# Residue-level changes in a 94-residue minibinder against a Paracoccaceae toxin

The target is a toxin from Paracoccaceae, shown here as a chain that may be one domain of the full protein.

Target sequence: MTKTIKWNAEKEKQLEEDTTRSHVSFPDCVIAIEEGRVLNNLAHPTRENQRILILNIEDYAYVVPYVLEEDGSWFLKTVFPSRKHTALYLTREKP

Starting binder sequence: QKESYEYAVQLPRGREPSPDGRIERRSIRLTKFKNGKPIRDASFTLEIERDESGAALRRNRERAARALRRAAAVDPLIYRILARLALRLIERAQ

Structure prediction before any mutation:
Amino acid sequence: MTKTIKWNAEKEKQLEEDTTRSHVSFPDCVIAIEEGRVLNNLAHPTRENQRILILNIEDYAYVVPYVLEEDGSWFLKTVFPSRKHTALYLTREKP
Amino acid sequence: QKESYEYAVQLPRGREPSPDGRIERRSIRLTKFKNGKPIRDASFTLEIERDESGAALRRNRERAARALRRAAAVDPLIYRILARLALRLIERAQ
């Protein structure tokens, strides 16, 4: 049915106010997920209950650690751009 | 302990075209939680009109802005999130 995506309100505000890292925040992740722009979905390397989404947002790769909750919701922890994953999954780089 | 606020957004999979196929509707439901309990719930339907070739019309931004102003009047705390979601959906449609 419908996917539920959740996030912390204070973290969202922090991401939106931090213009030095990215113009991307959690709503952008929701759109990418809904449109199937998921480059990969991996187990988190160090946290047992977390996973990592790699999303294509405007032809750049973003890393989104998240928790899969018992009710099936995806609780997004943060989002940040990745030059490494952009090079790995996408042929175009931002200037 | 500090108060914790969260948002939950629900989007239906795929698109919901109008009966005549000219207008695509995307429903957005946003819920705000305080310490795990829902305290605000808002819905917004974005309408994307396309011309005969399937290209999204320029007036879609203005249509979204009008709907967002209505939503902001009802619950201004979620306006920022709805506006960003609506803008990205319109940009994606073009």

Every structure below is a computed model, and every statement about binding is a prediction rather than a laboratory measurement.

## Binder helix 2 at positions 89 and 79

The first mutant carries L89F. Leu89 lies on helix 2 of the binder, where it packs against Ile31, a residue in a helix of the target. The interaction made by the L89F variant is predicted to keep roughly the strength of the parent, which is not replaced. Phe89 loses the steady contact with target Ile31 and only grazes target Glu34. Phenylalanine is still nonpolar, which may soften the change, but the contacts do not show why losing Ile31 costs nothing here.

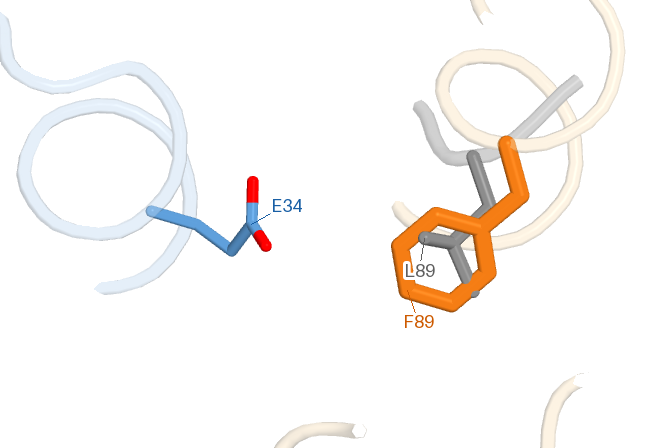
Close-up of L89F, with the old binder laid onto the new pose, the old side chain in gray, the new one in orange and target residue Glu34 in blue. These views use one predicted model apiece and draw its polar contacts as dashes; the text follows the consensus of the predictions, so the two can differ.

The next mutant carries Y79R, also on helix 2. Tyr79 has no steady contact with the target. As long as Y79R is included, the binder is predicted to outbind the parent, and this mutant becomes the new parent. Arg79 does not touch the target steadily either, so the contacts leave the gain unexplained. The substitution adds a positive charge, and a weak, longer-range attraction to the target's acidic residues is possible, but this is only a tentative inference.

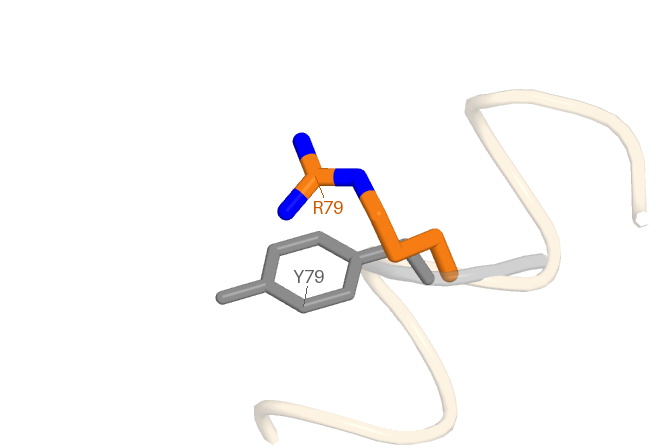
Close-up of Y79R, where no target residue is close enough to be drawn.

## Strand 1 and helix 2, positions 10, 89 and 84

Q10T/L89F pairs a change on binder strand 1 with the Phe89 substitution already seen. In the parent, Gln10 packs on target Thr2 and Thr4 and hydrogen-bonds to Thr4, while Leu89 rests on target Ile31. Q10T/L89F is predicted to weaken binding, and the parent stays. Thr10 keeps the hydrogen bond to target Thr4 but loses the packing on both threonines, and Phe89 has no steady contact. Elsewhere, binder Ile81 loses target Glu12, Leu85 loses Val30 and Arg92 loses Arg37. Threonine is shorter than glutamine, which probably explains its thinner packing, but the two substitutions cannot be separated here.

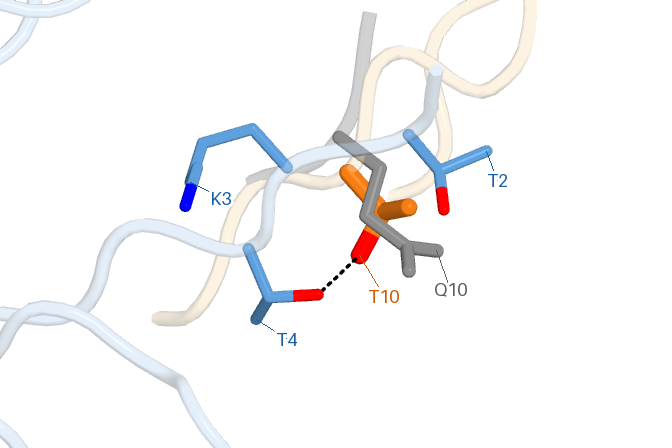
Close-up of Q10T, with target residues Thr2, Lys3 and Thr4.

S4G/R84H combines a loop residue with one on helix 2. Binder Ser4 makes only marginal contact with target Asn8. Arg84 does much more: it packs on target Pro27, forms a salt bridge with Asp28 and hydrogen-bonds to the backbone of His23. Provided S4G/R84H is present, the binder's hold on the target is predicted to stay about level, and the parent is retained. Gly4 has no steady contact. His84 keeps the packing on target Pro27 and a hydrogen bond to Asp28, but gives up the salt bridge and the link to His23; binder Arg88 also loses its salt bridge with target Glu58. Histidine is polar enough to keep a bond to the acidic Asp28, which may limit the loss.

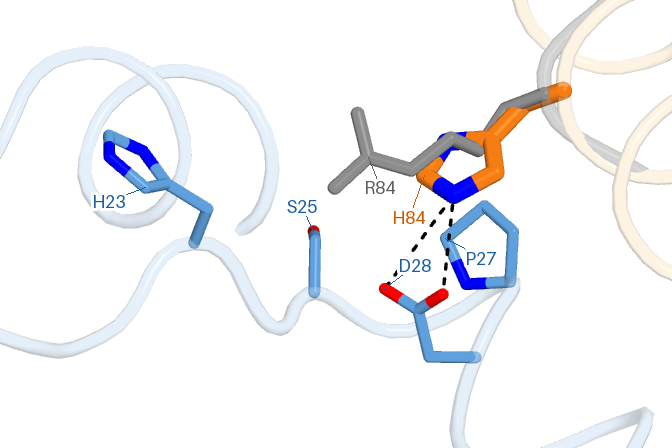
Close-up of R84H, with target residues His23, Ser25, Pro27 and Asp28.

## Strand 1 side chains with position 84

E6W/A8T/R84V changes two strand 1 residues and returns to position 84. Binder Glu6 packs on target Trp7 and Phe75, Ala8 packs on target Lys6, and Arg84 makes the contacts with His23, Pro27 and Asp28 described above. Introducing E6W/A8T/R84V into the binder is predicted to lower its affinity for the target, so the parent is unchanged. Trp6 moves its packing to target Lys6, and Thr8 adds target Thr4 to its contact with Lys6. Val84 keeps only Pro27, and binder Arg92 loses its packing on target Arg37. Valine has no charge or polar group to offer Asp28, a likely contributor to the loss, though the other two substitutions may share in it.

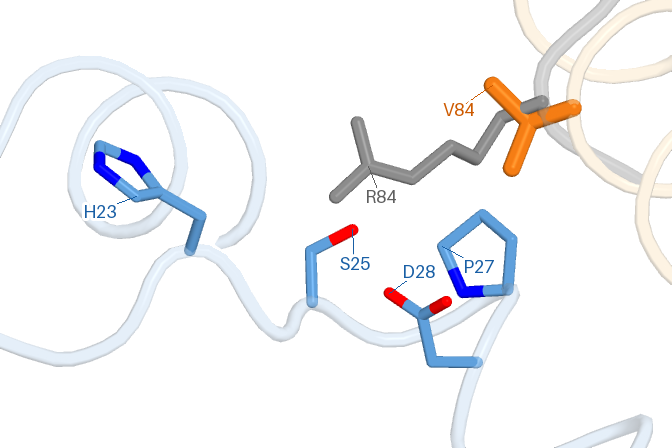
Close-up of R84V, with target residues His23, Ser25, Pro27 and Asp28.

Y5E/V9L/R84Y follows. Binder Tyr5 is joined backbone to backbone with target Ala9. Val9 makes the same kind of bond with target Ile5 and packs on Trp7 and Val30. Arg84 is again the parent residue at its position. The interaction made by the Y5E/V9L/R84Y variant is predicted to lose strength against the parent, which is kept. Glu5 and Leu9 preserve the listed contacts of the residues they replace. Tyr84 packs on target Pro27 and Asp28 and hydrogen-bonds to Asp28, without the salt bridge or the bond to His23. Binder Leu85 loses target Val30, and Arg92 loses Arg37. The missing positive charge at position 84 may contribute, but R84H held level without a salt bridge, so that cannot be the whole account.

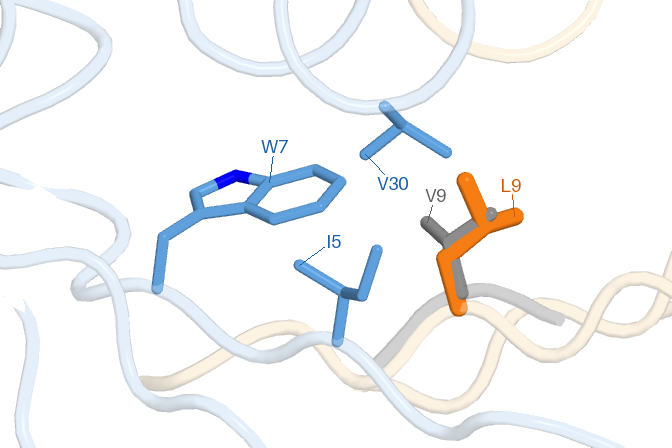
Close-up of V9L, with target residues Ile5, Trp7 and Val30.

Y5K/A8M stays on strand 1. Tyr5 contributes its backbone bond with target Ala9, and the small Ala8 packs on target Lys6. As long as Y5K/A8M is included, the binder is predicted to underperform the parent, which remains in place. Lys5 retains the backbone bond. Met8, longer than alanine, now reaches target Thr4 as well as Lys6, while neighboring Gln10 loses its hydrogen bond to Thr4. The loss of that polar contact may outweigh the added packing, but the share of each substitution is unknown.

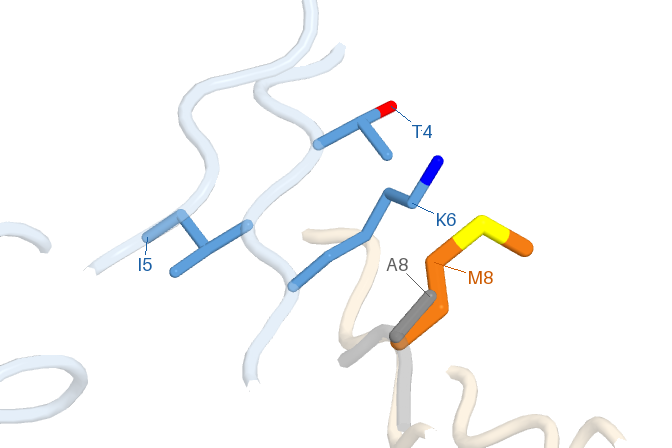
Close-up of A8M, with target residues Thr4, Ile5 and Lys6.

R26S/L77F/R84M spans strand 2 and helix 2. In the parent, binder Arg26 only brushes target Glu35, Leu77 only brushes target Ala9, and Arg84 holds His23, Pro27 and Asp28. R26S/L77F/R84M is predicted to weaken binding, and the parent carries on. Ser26 has no steady contact, Phe77 only grazes target Glu16, and Met84 keeps nothing but Pro27. Binder Leu11 gains a backbone-to-backbone hydrogen bond with target Lys3, while Gln10 loses its bond to Thr4. The mutant removes two positive charges near acidic target residues, a plausible reason for the drop.

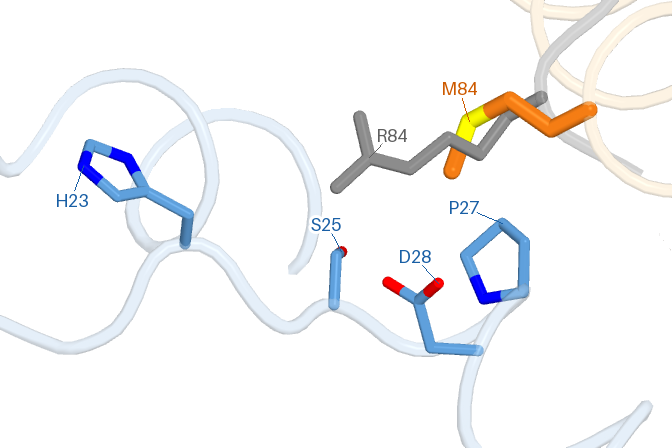
Close-up of R84M, with target residues His23, Ser25, Pro27 and Asp28.

## Position 89 again, then the strand core

L89F is now tested alone in the parent that contains Arg79. Leu89 again packs on target Ile31. Provided L89F is present, the binder's hold on the target is predicted to loosen, and the parent is not replaced. Phe89 makes no steady contact. Binder Gln10 loses its hydrogen bond to target Thr4, Arg84 its bond to the backbone of His23, and Leu85 its packing on Pro27. The larger aromatic ring may simply fit less well than leucine beside Ile31. The same substitution held level in the starting design, and the contacts do not explain that difference.

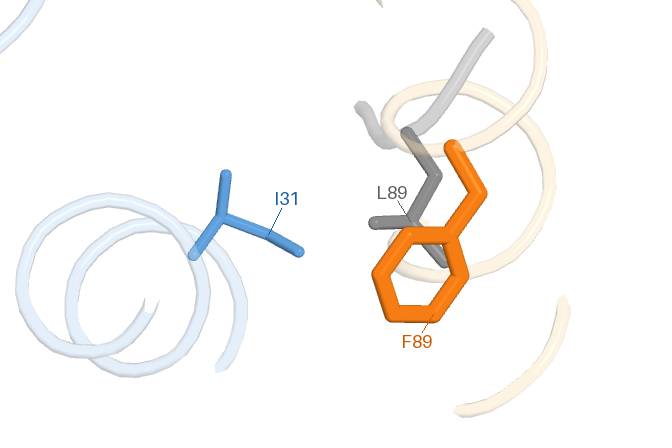
Close-up of L89F in the Arg79 parent, with target residue Ile31.

V9S/R84T alters the strand and the helix together. Val9 is bonded to the backbone of target Ile5 and packs on Trp7 and Val30; Arg84 has its usual three partners. Introducing V9S/R84T into the binder is predicted to lower its affinity for the target, and the parent stands. The modelled pose shifts. Ser9 hydrogen-bonds to target Glu34 in place of its earlier contacts, and Thr84 keeps only Pro27. Binder Tyr5 takes over the backbone bond with target Trp7 from Tyr7 and packs on Trp7 and Ala9, giving up its own backbone bond with Ala9. Glu6 leaves Phe75. Serine is small and polar, probably a poor substitute for valine between Trp7 and Val30.

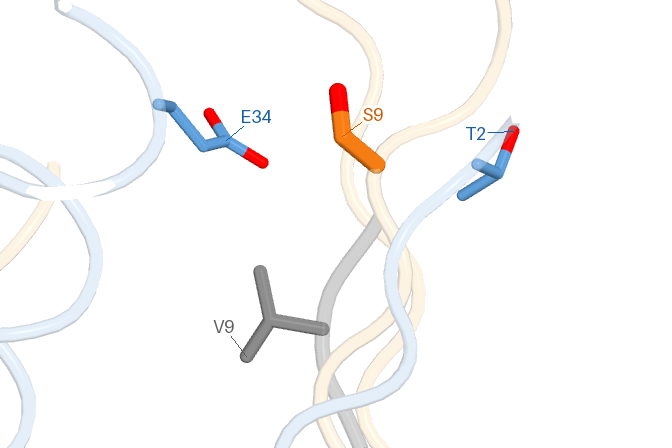
Close-up of V9S, with the old binder laid onto the new pose and target residues Thr2 and Glu34.

Y7I/I81K/L89I replaces three contact residues. Binder Tyr7 bonds to the backbone of target Trp7 and packs on Trp7 and Ala9. Ile81 packs on target Trp7 and Glu12, and Leu89 on Ile31. The interaction made by the Y7I/I81K/L89I variant is predicted to lose strength against the parent, which is retained. Ile7 keeps the backbone bond and the Trp7 packing but loses Ala9. Lys81 forms salt bridges with target Glu12 and Glu16 while abandoning Trp7. Ile89 still packs on Ile31. Reduced nonpolar contact with Trp7 and Ala9 may cost more than the new charge pairs return.

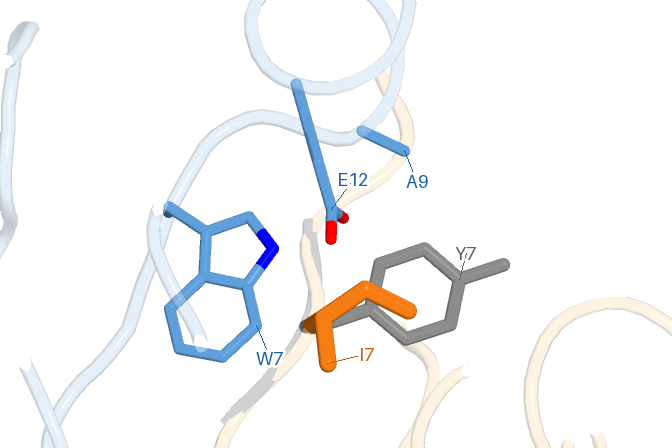
Close-up of Y7I, with target residues Trp7, Ala9 and Glu12.

## The nonpolar patch around target Val30 and Ile31

L11N/L85V changes two leucines. Binder Leu11 packs on target Val30 and Glu34, and Leu85 on target Pro27, Val30 and Ile31. As long as L11N/L85V is included, the binder is predicted to underperform the parent by a wide margin, so the parent stays. Asn11 has no steady contact, and Val85 only grazes Pro27 and Ile31. The pose shifts: binder Glu3 now makes the backbone bond with target Ala9, Tyr5 takes the one with Trp7 and packs on it, and the earlier backbone bonds of Tyr5 and Tyr7 are lost, as is Glu6's contact with Phe75. A polar asparagine and a smaller valine both offer less nonpolar surface to this patch, which probably matters, although the blame cannot be divided.

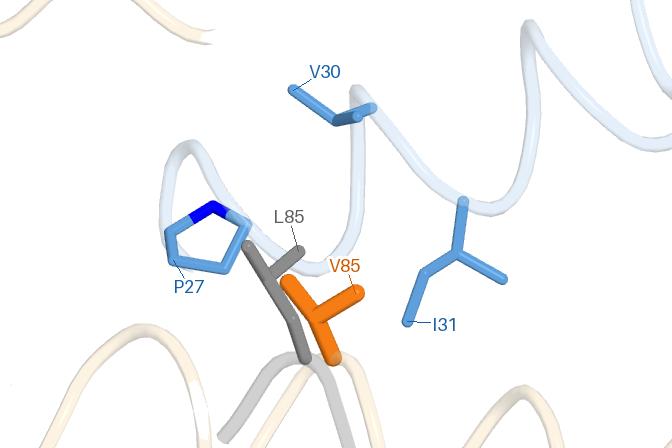
Close-up of L85V, with target residues Pro27, Val30 and Ile31.

L11I/R92V revisits position 11 and adds the far end of helix 2. Arg92 forms a salt bridge with target Glu35 and packs on it and on Arg37, but its charge also sits close to the like charge of Arg37. L11I/R92V is predicted to improve binding, and both substitutions pass into the new parent. Ile11 keeps target Glu34 and loses Val30. Val92 packs on target Ile31, Glu35 and Arg37, and binder Arg88 gains packing on Glu58. Valine removes the like-charge pairing with Arg37, which may outweigh the lost salt bridge; what L11I adds is not isolated.

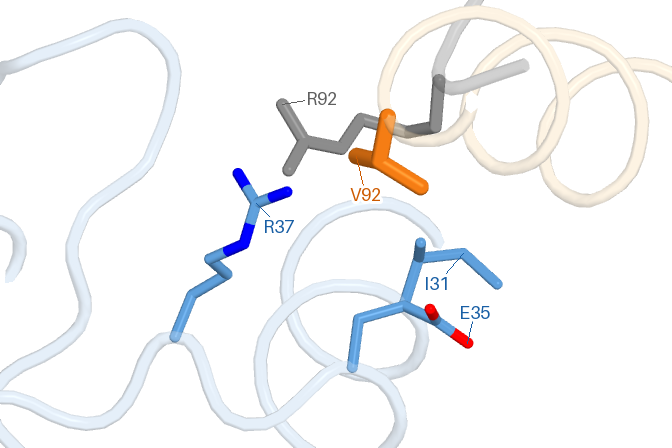
Close-up of R92V, with target residues Ile31, Glu35 and Arg37.

## The aromatic position on strand 1

Y7F/P12I/L77Q acts on this parent. Tyr7 has its backbone bond with target Trp7 and its packing on Trp7 and Ala9, Pro12 packs on target Thr2, and Leu77 has no steady contact. Provided Y7F/P12I/L77Q is present, the binder's hold on the target is predicted to tighten, and the mutant becomes the parent. Phe7 reproduces every listed contact of Tyr7. Ile12 only brushes Thr2, and Gln77 only brushes Ala9 and Glu12. Binder Val9 gains packing on target Ile5, Arg13 a salt bridge with Glu35, and Ile81 packing on Pro27. Phenylalanine keeps the aromatic ring, so tyrosine's hydroxyl seems dispensable; the gain itself cannot be assigned to one substitution.

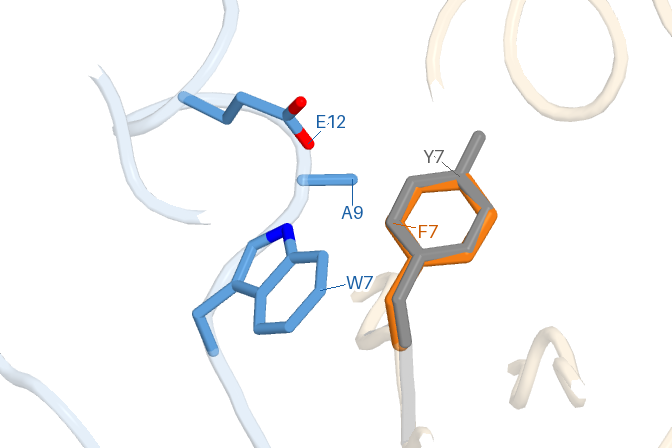
Close-up of Y7F, with target residues Trp7, Ala9 and Glu12.

F7Y/A73G/Q77E restores tyrosine at position 7 and changes two other residues. Phe7 holds target Trp7 and Ala9, Ala73 in a binder loop has no steady contact, and Gln77 grazes Ala9 and Glu12. Introducing F7Y/A73G/Q77E into the binder is predicted to keep its affinity for the target about the same, and the parent is unchanged. Tyr7 makes the same contacts as Phe7, Gly73 makes none, and Glu77 forms a salt bridge with target Lys13. Binder Ile81 loses Pro27. The shared aromatic ring is a likely reason that position 7 tolerates either residue.

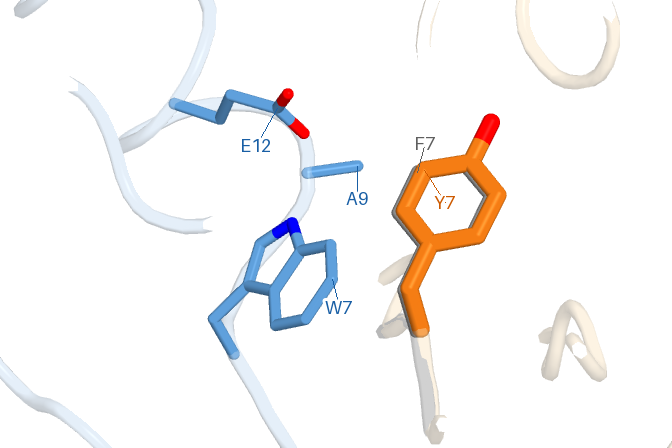
Close-up of F7Y, with target residues Trp7, Ala9 and Glu12.

## Position 88 and the acidic pair Asp28 and Glu58

S4E/R88K keeps a positive charge on helix 2. Binder Ser4 grazes target Asn8, while Arg88 packs on target Asp28, Ile31 and Glu58 and forms salt bridges with both acids. The interaction made by the S4E/R88K variant is predicted to keep about the strength of the parent, which is not replaced. Glu4 still only grazes Asn8. Lys88 retains both salt bridges and the packing on Asp28 and Ile31, losing only the packing on Glu58; binder Ile81 loses Pro27. The conserved charge probably accounts for the level result.

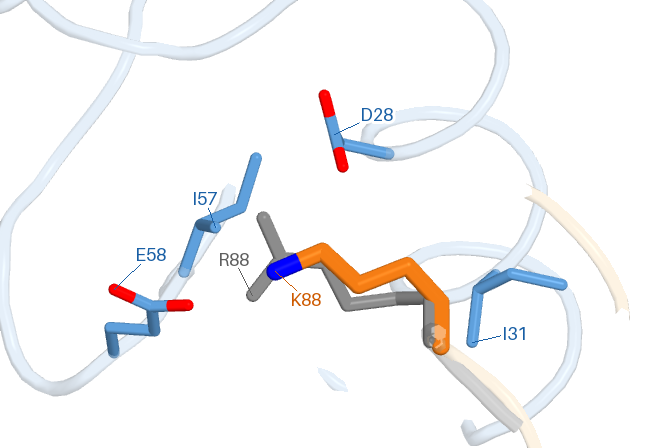
Close-up of R88K, with target residues Asp28, Ile31, Ile57 and Glu58.

S4L/Y5I/R88N removes that charge and changes two residues near the start of the binder. Ser4 and Arg88 have the contacts just described, and Tyr5 has its backbone bond with target Ala9. As long as S4L/Y5I/R88N is included, the binder is predicted to track the parent closely, and the parent is kept. Leu4 still grazes Asn8. Ile5 keeps the backbone bond and adds packing on Ala9. Asn88 loses both salt bridges but hydrogen-bonds to Asp28 and packs on Ile31, while Ile81 again loses Pro27. Asparagine's polarity, together with the extra nonpolar contact from Ile5, may offset the missing charge.

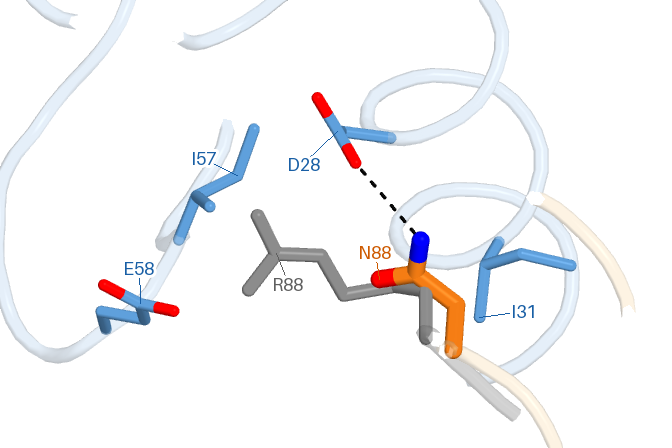
Close-up of R88N, with target residues Asp28, Ile31, Ile57 and Glu58.

## The best design and what this target wants

The best design overall is the parent established by Y7F/P12I/L77Q, which also carries Y79R and L11I/R92V. It is predicted to bind far better than the starting design, with a confidently modelled interface.

Final binder sequence: QKESYEFAVQIIRGREPSPDGRIERRSIRLTKFKNGKPIRDASFTLEIERDESGAALRRNRERAARALRRAAAVDPQIRRILARLALRLIEVAQ

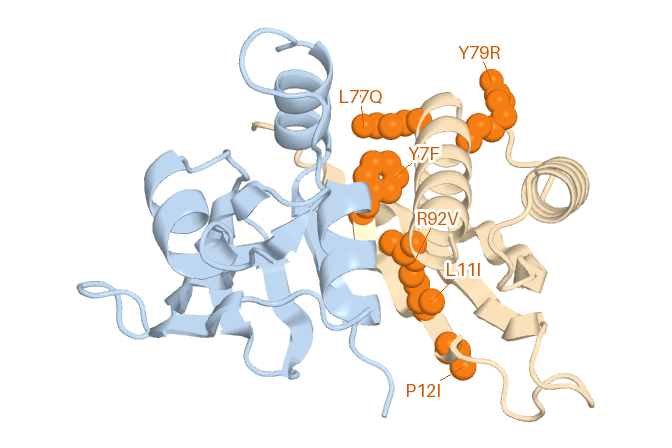
The whole final complex, with the target in pale blue, the binder in pale orange and the side chains that differ from the start as orange spheres.

The predictions favor a binder strand that pairs with the target's edge, backbone to backbone, through positions 5, 7 and 9. Position 7 should be aromatic: Phe and Tyr both serve, whereas Ile appears only in a weaker mutant. Position 9 is best left as Val; Ser coincides with a shifted pose, and Leu keeps the contacts but sits in a losing combination. Position 5 is less clear, since Ile holds level while Glu and Lys appear in weaker mutants despite keeping the backbone bond. Gln10 is worth keeping for target Thr2 and Thr4.

Position 11 needs an aliphatic side chain, Leu or Ile, and polar Asn is best avoided. On the helix, Leu85 covers target Pro27, Val30 and Ile31, and Leu89 covers Ile31. Phe at 89 never helps, and alone it gives one level and one weaker result. Ile81 suits target Trp7 better than Lys appears to, and Val92 is favored over Arg near target Arg37.

Position 84 calls for a side chain that can engage target Asp28. Arg is the safest choice and His holds level, while Val, Met, Thr and Tyr all occur in weaker mutants. Position 88 is more forgiving, with Arg, Lys and Asn giving similar predictions. Arg79 helps for reasons the contacts do not reveal. Most substitutions were made in combination, so only Y79R and L89F can be judged on their own; the other preferences are the readings that best fit the predictions.